Researcher: The target is the ribonuclease P protein component from Candidatus Staskawiczbacteria: MLPKINRLTKKKDFDAVFKRGETIKNDFLVCKSMGNHLPEGRFGFIVSKKVSSKATQRNKIKRRLRDAAFYELKNLKKPADVVIIALPQINKKEFLEIQAAIAKFFKKI

The starting binder is a nanobody, numbered sequentially along its chain: EVQLVESGGGLVQTGGSLRLSCTASGSISSFFVMGWYRQVPGTQYELVAGITNSGSTYYEDSVKGRFTISRDNAKNTLYLQMNSLKPEDTGMYYCAGYKRGRPLGSWGQGTQVTVSS

Computed backbone of the complex, before any changes:
Amino acid sequence: MLPKINRLTKKKDFDAVFKRGETIKNDFLVCKSMGNHLPEGRFGFIVSKKVSSKATQRNKIKRRLRDAAFYELKNLKKPADVVIIALPQINKKEFLEIQAAIAKFFKKI
Amino acid sequence: EVQLVESGGGLVQTGGSLRLSCTASGSISSFFVMGWYRQVPGTQYELVAGITNSGSTYYEDSVKGRFTISRDNAKNTLYLQMNSLKPEDTGMYYCAGYKRGRPLGSWGQGTQVTVSS
């Protein structure tokens, strides 16, 4: 589970990232990010019903995204608010493919 | 806490081979993911190869077909066989292990690989 300091939770902060953030994507993830004035990165993860109708599967995907983001924090050199959005193709991806994609996204932030 | 120690780095000519080893002070079976990262000092880390506890593997495109990751749980050792080495493969190579749901990984101190042209 993410420490509270690393969680993006407030609606206004999500909205700011969607309105003003930069977007990087591939066939199974969309990454939106915006610099913040905090000492740490903050992360939100979105897995909609278009990815899976089963809540248990959506929660599993969120945990995989969270773990992958945390394993790759060293590649996020500047604090940012980051929202990672799963696309349906993520159901066909292995964990390490997800981790590698997030690593590449973090290097571009 | 499990400590990881890398070995097997060195200076090698283009086209040569090296085998990196990563020996753990305890059981590596508790890691969900282990992998090899490389870094040129002052740059970001590149995930070169990874392996899950179920045996699924990942390779960065630039090393596919040349590098092979493997793990031996009985010896608590992770390996990286590196063949057909290129100058671009030069860097400090780190072994890392991650447990599910934990934000911090276990990392070694690194072993230097230098590929001369």

Where do they meet?

Modeller: Mostly on the target's helices. The binder's CDR1 and CDR2 cover a hydrophobic patch around target Y71, F95 and L96, while CDR3 lies along target D67, F70 and Y71. The framework adds hydrogen bonds to target E72, N75 and Q99 and a salt bridge to target K104. All structures and binding outcomes here are computed, not measured. Each design is compared with the reference, the best one so far.

Researcher: Suppose someone swapped in V33I, I51H and R100Y. Would that be an upgrade?

Modeller: No, a large predicted downgrade, with no reliable binding arrangement. Binder V33 in CDR1 normally nestles against target Y71, F95 and L96, whereas binder I51 and R100 only graze the target. All three side chains change together, so none can be singled out.

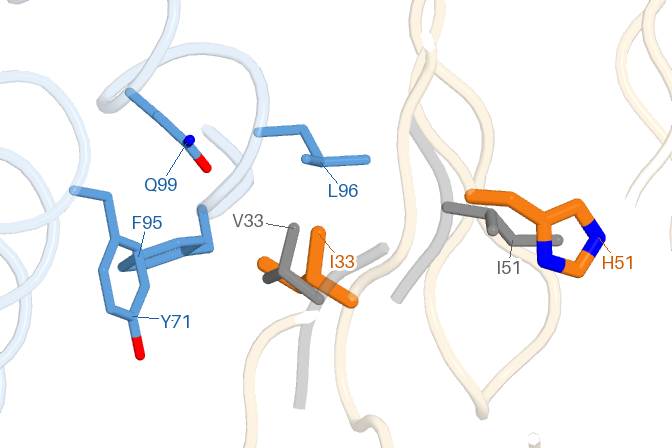
V33I and I51H near target Y71, F95 and L96, with old side chains gray, new ones orange and target residues blue. Here and below, any dashes link polar atoms that lie close in one sampled model; the discussion ignores those that don't recur across predictions.

Researcher: Is the T52W and G101N design worth pursuing?

Modeller: No, it is predicted to bind far worse, and its placement is uncertain. In the reference, binder T52 in CDR2 rests against target L96, and the backbone of G101 in CDR3 hydrogen-bonds to target D67. Both swaps add bulk where there may be little room.

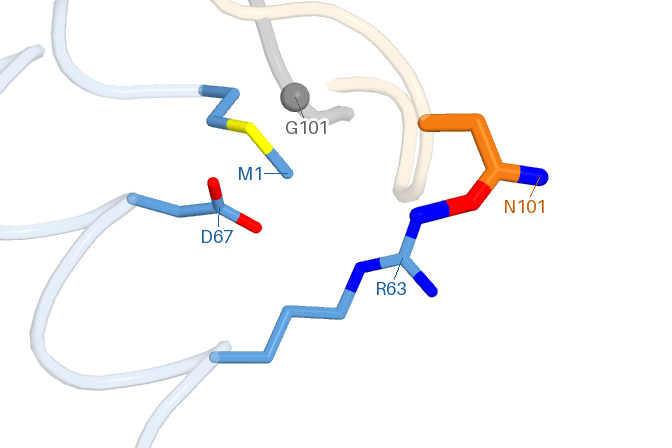
G101N with target M1, R63 and D67.

Researcher: Is binding impaired by T52S with Y58W?

Modeller: Not at all; the prediction is that it's enhanced. In CDR2, W58 keeps the tyrosine's contacts with target L96 and A100 and also reaches E97, while the smaller S52 only brushes L96. Binder Y37 gains a hydrogen bond to target K74, and binder F32 loses touch with target Y71. The broader indole plausibly covers the helix better, though the swaps aren't separated. This becomes the reference.

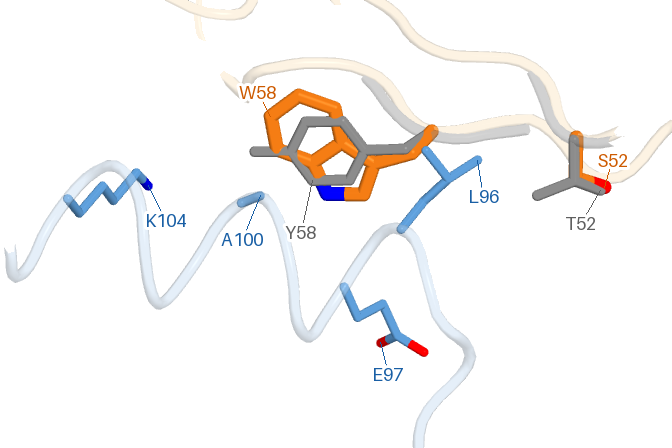
Y58W and T52S with target L96, E97 and A100.

Researcher: Is F32V with G101N better, worse or the same?

Modeller: Far worse, by prediction. Binder F32 in CDR1 gives up its contact with target F95, and position 101 loses its backbone bond to target D67; neither replacement holds a lasting contact. Binder V33 and K99 also let go of target Y71, suggesting that both loops loosen.

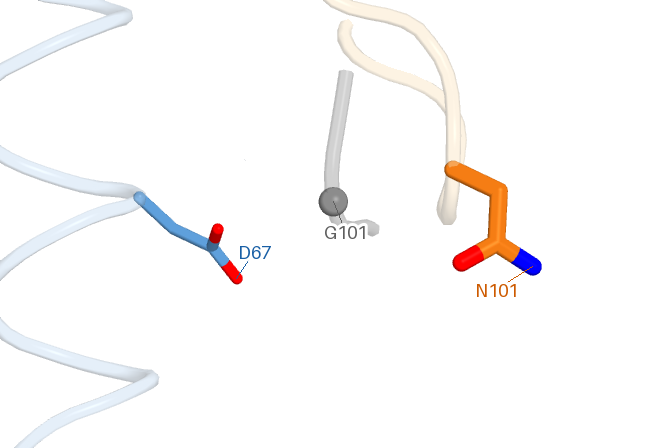
G101N beside target D67.

Researcher: Rate F32W with S52N as positive, negative or null for affinity.

Modeller: Strongly negative, most likely, with no dependable modelled complex. Binder F32 had been leaning on target F95, with S52 just skimming target L96. Tryptophan retains an aromatic ring, but its size, or asparagine's amide beside a leucine, may fit poorly.

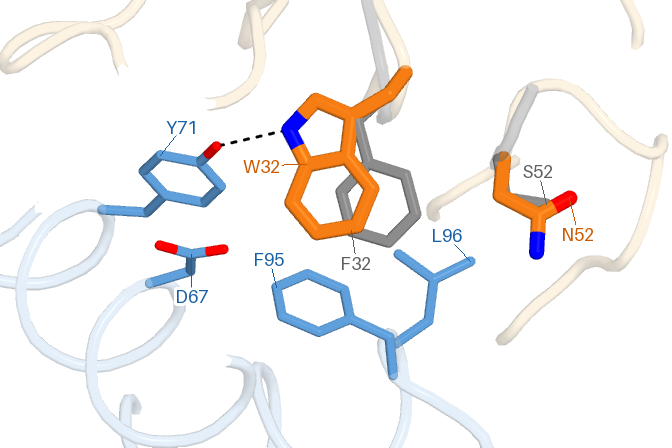
F32W and S52N with target Y71, F95 and L96.

Researcher: What is the predicted binding consequence of Y98F with K99M?

Modeller: Improvement. In CDR3, F98 still lies against target Y71, although removing the hydroxyl forfeits hydrogen bonds to that residue's backbone and to target K74. Binder Y37 loses K74 too. Binder M99 keeps the lysine's backbone bond to target Y71. Lost contacts don't explain a gain, but less polar side chains may be easier to bury here. Both swaps enter the reference.

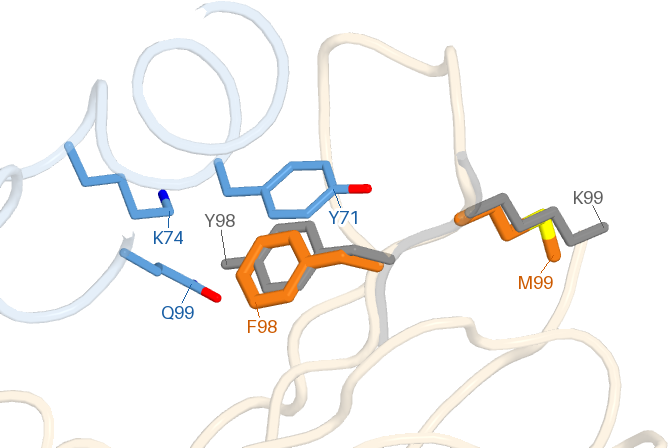
Y98F and K99M with target Y71, K74 and Q99.

Researcher: Would swapping in F32N, V33I and G50K be an upgrade?

Modeller: No, a steep predicted downgrade that leaves the binder's position unresolved. Binder F32 and V33 normally cover target F95, and G50 in CDR2 sits just within reach of target L96. Losing a ring and introducing a long, charged lysine could both disturb this hydrophobic patch.

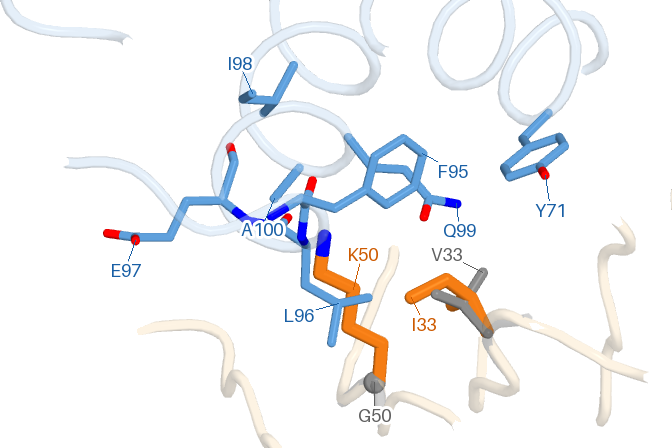
V33I and G50K laid onto the earlier design's pose, near target Y71, F95 and L96.

Researcher: Is S56T with R102D worth pursuing?

Modeller: No, it is expected to bind much worse. Binder position 56 in CDR2 keeps a faint contact with target L96 and loses one with E94. Position 102 in CDR3 grazes target Y71 before and after. Such small differences don't explain the drop, although the charge reversal may be unfavorable near target D67.

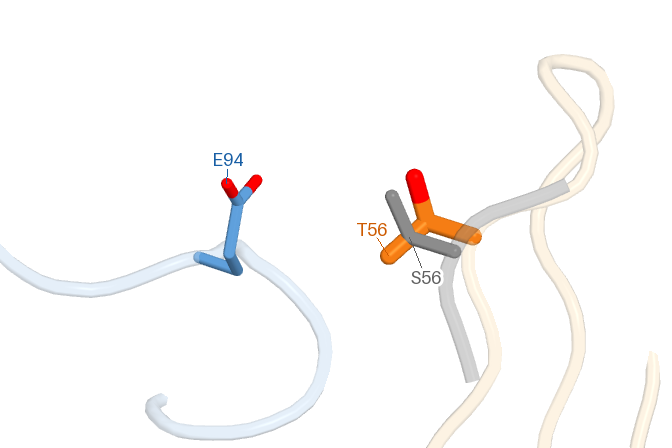
S56T beside target E94.

Researcher: Do I51V and W58F impair binding?

Modeller: Yes, it's impaired in the prediction. Binder position 51 remains marginal to target L96. Binder F58 still meets target L96 and A100 but no longer reaches E97, and a backbone bond gained between binder Y45 and target K107 doesn't make up the loss. That fits a preference for the larger ring, though I51V may contribute.

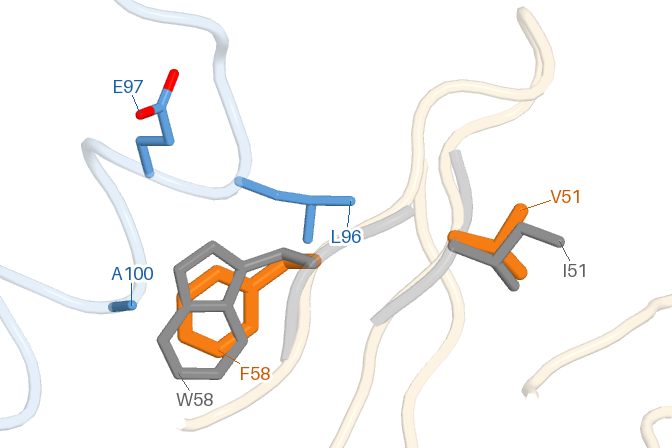
W58F and I51V with target L96, E97 and A100.

Researcher: Is V33I with R100S better, worse or the same as the reference?

Modeller: Worse, as modelled. Binder I33 meets target Y71, F95 and L96 just as valine does, and S100 in CDR3 is as loosely engaged with target D67 and Y71 as arginine. The contacts leave the decline unexplained. Isoleucine can evidently be placed here, but it picks up no new partner.

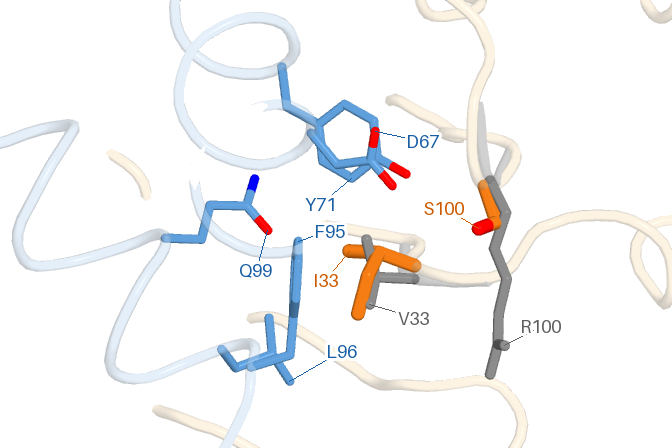
V33I and R100S with target D67, Y71, F95 and L96.

Researcher: How would you rate G50V with F98V for affinity?

Modeller: Very negative, most likely; no trustworthy complex emerges. Valine adds a branched side chain at binder position 50, next to target L96, and removes the ring at binder position 98 that lay against target Y71. Crowding at one spot or a gap at the other could be responsible.

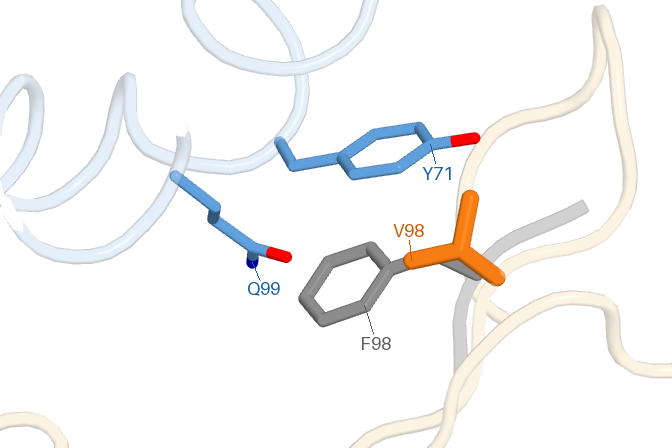
F98V laid onto the earlier design's pose, with target Y71 and Q99.

Researcher: Give me a verdict on the predicted effect of V33M with P103I.

Modeller: Decline. It is a large one, and the binder finds no convincing placement. Binder V33 had been tucked among target Y71, F95 and L96, and P103 in CDR3 against target F70. Both replacements are hydrophobic, so shape or loop geometry seems a likelier cause than polarity.

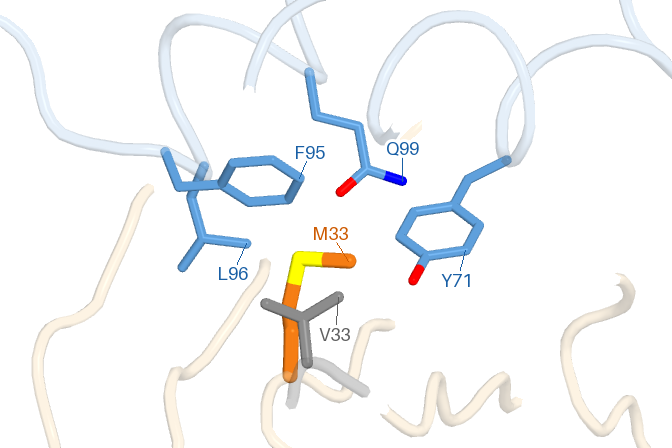
V33M with target Y71, F95 and L96.

Researcher: Suppose we swap in F32N, F98D and G101N. An upgrade?

Modeller: No, a major predicted downgrade, without a clear bound position. The binder's rings against target F95 and Y71 both give way to small polar groups, which probably suit those aromatic surfaces poorly. Binder G101, only lightly touching target D67 and Y71 in this reference, also loses its glycine flexibility.

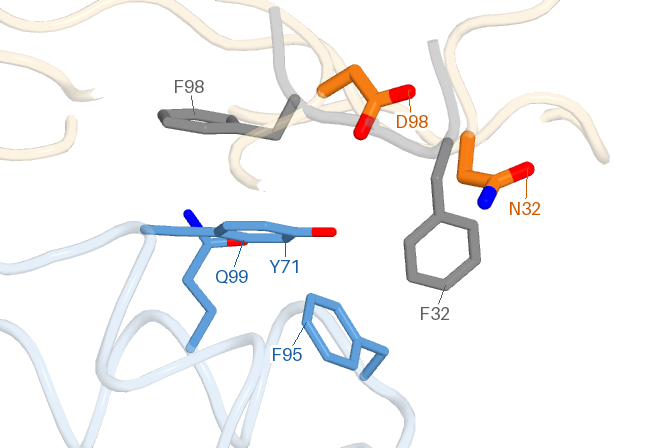
F98D and F32N laid onto the earlier design's pose, with target Y71 and F95.

Researcher: Is the F98L and M99S design worth following up?

Modeller: No, its computed binding is far worse and its docking uncertain. Both binder positions normally hold target Y71, F98 by its ring and M99 by its backbone. Leucine is hydrophobic but lacks a flat face, which may matter, although the serine could share the blame.

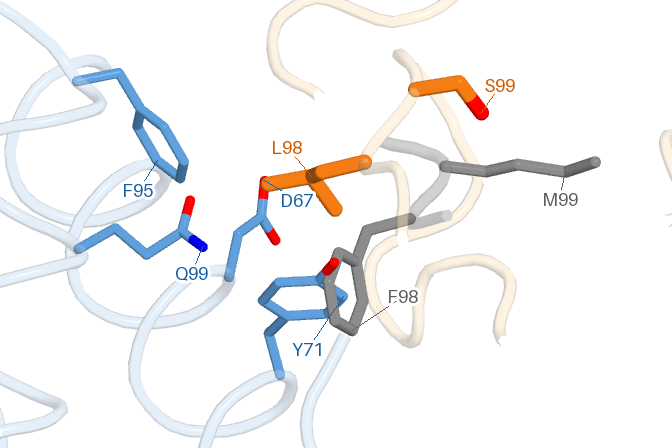
F98L and M99S with target Y71, F95 and Q99.

Researcher: Is binding impaired by F32I with M99S?

Modeller: Yes, predicted binding is impaired. Binder I32 leaves target F95 and only grazes Y71. Binder S99 loses the backbone bond to target Y71, perhaps because the loop shifts, since serine has the same backbone atoms. A new salt bridge from binder R100 to target D67 isn't enough to compensate.

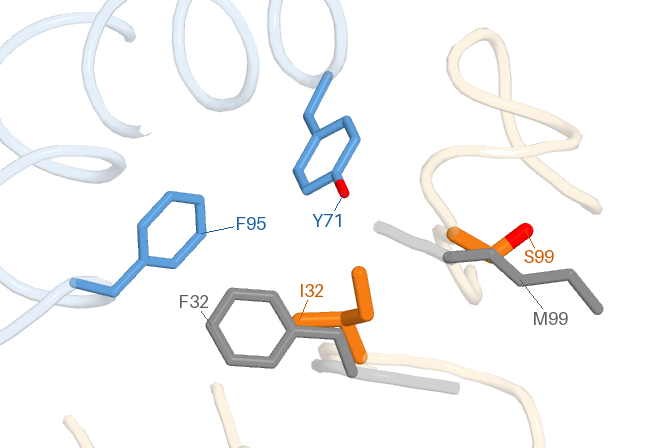
F32I and M99S with target Y71 and F95.

Researcher: Is R100N with G101E better, worse or the same?

Modeller: Much worse in the prediction, with no settled arrangement. Both CDR3 residues had been lying loosely beside target D67 and Y71. The swaps remove a positive charge and add a negative one near that aspartate, so repulsion is plausible, as is strain from replacing glycine.

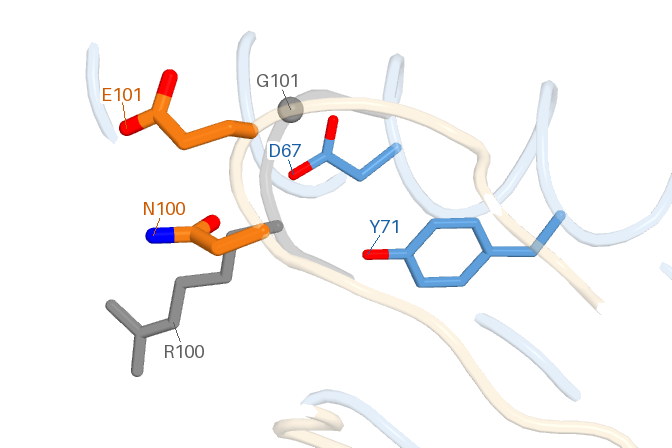
R100N and G101E laid onto the earlier design's pose, with target D67 and Y71.

Researcher: Rate S56Y, P103I and L104G together for affinity.

Modeller: Positive, most likely. Binder Y56 spreads over target E94, L96 and E97, where serine hardly made contact. Binder I103 keeps target F70 and adds P3. Binder L104 had no lasting contact, but G104 forms a backbone-to-backbone hydrogen bond with target F70, perhaps because glycine lets CDR3 bend closer. Binder V33 loses target Y71. Credit can't be divided, but P103I, which fared badly alongside V33M, is tolerated in this company. All three swaps are kept.

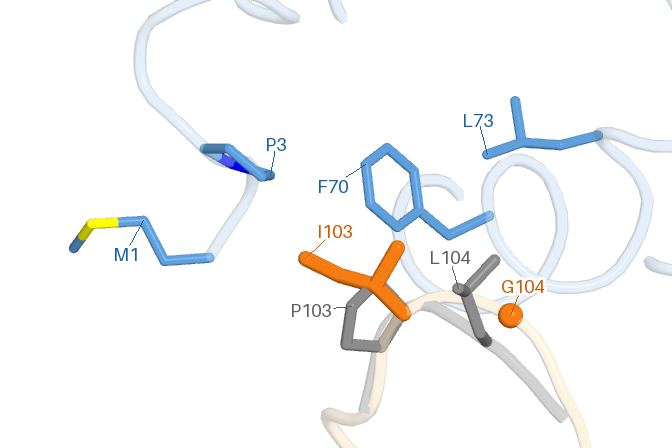
P103I and L104G with target P3, F70 and L73.

Researcher: Which design comes out best overall?

Modeller: That last one, predicted to bind far better than the start, with a confidently modelled interface. It carries T52S, S56Y, Y58W, Y98F, K99M, P103I and L104G: EVQLVESGGGLVQTGGSLRLSCTASGSISSFFVMGWYRQVPGTQYELVAGISNSGYTWYEDSVKGRFTISRDNAKNTLYLQMNSLKPEDTGMYYCAGFMRGRIGGSWGQGTQVTVSS

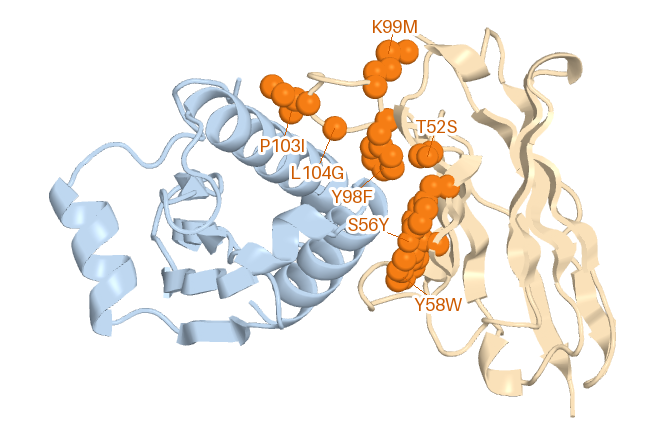
The final complex, with the target pale blue, the binder pale orange and side chains that differ from the start as orange spheres.

Researcher: So what does this target want from a binder?

Modeller: The predictions favor broad aromatic side chains at binder positions 56 and 58, over target L96 and E97, with phenylalanine at 32 against target F95 and a compact valine at 33. In CDR3 they favor F98 against target Y71, M99 bonding to it through the backbone, and I103 with G104 against target F70.

The framework supplies much of the polar interface and is untested by swaps. Binder Y37 bonds to target E72 and Q99, binder Q44 and Y45 bond to target N75, and binder E60 pairs with target K104.

The predictions discourage losing the rings at binder positions 32 and 98, enlarging 33, 50, 52 or 101, and adding acidic residues to CDR3. Because every swap comes with others, these are preferences inferred from combinations.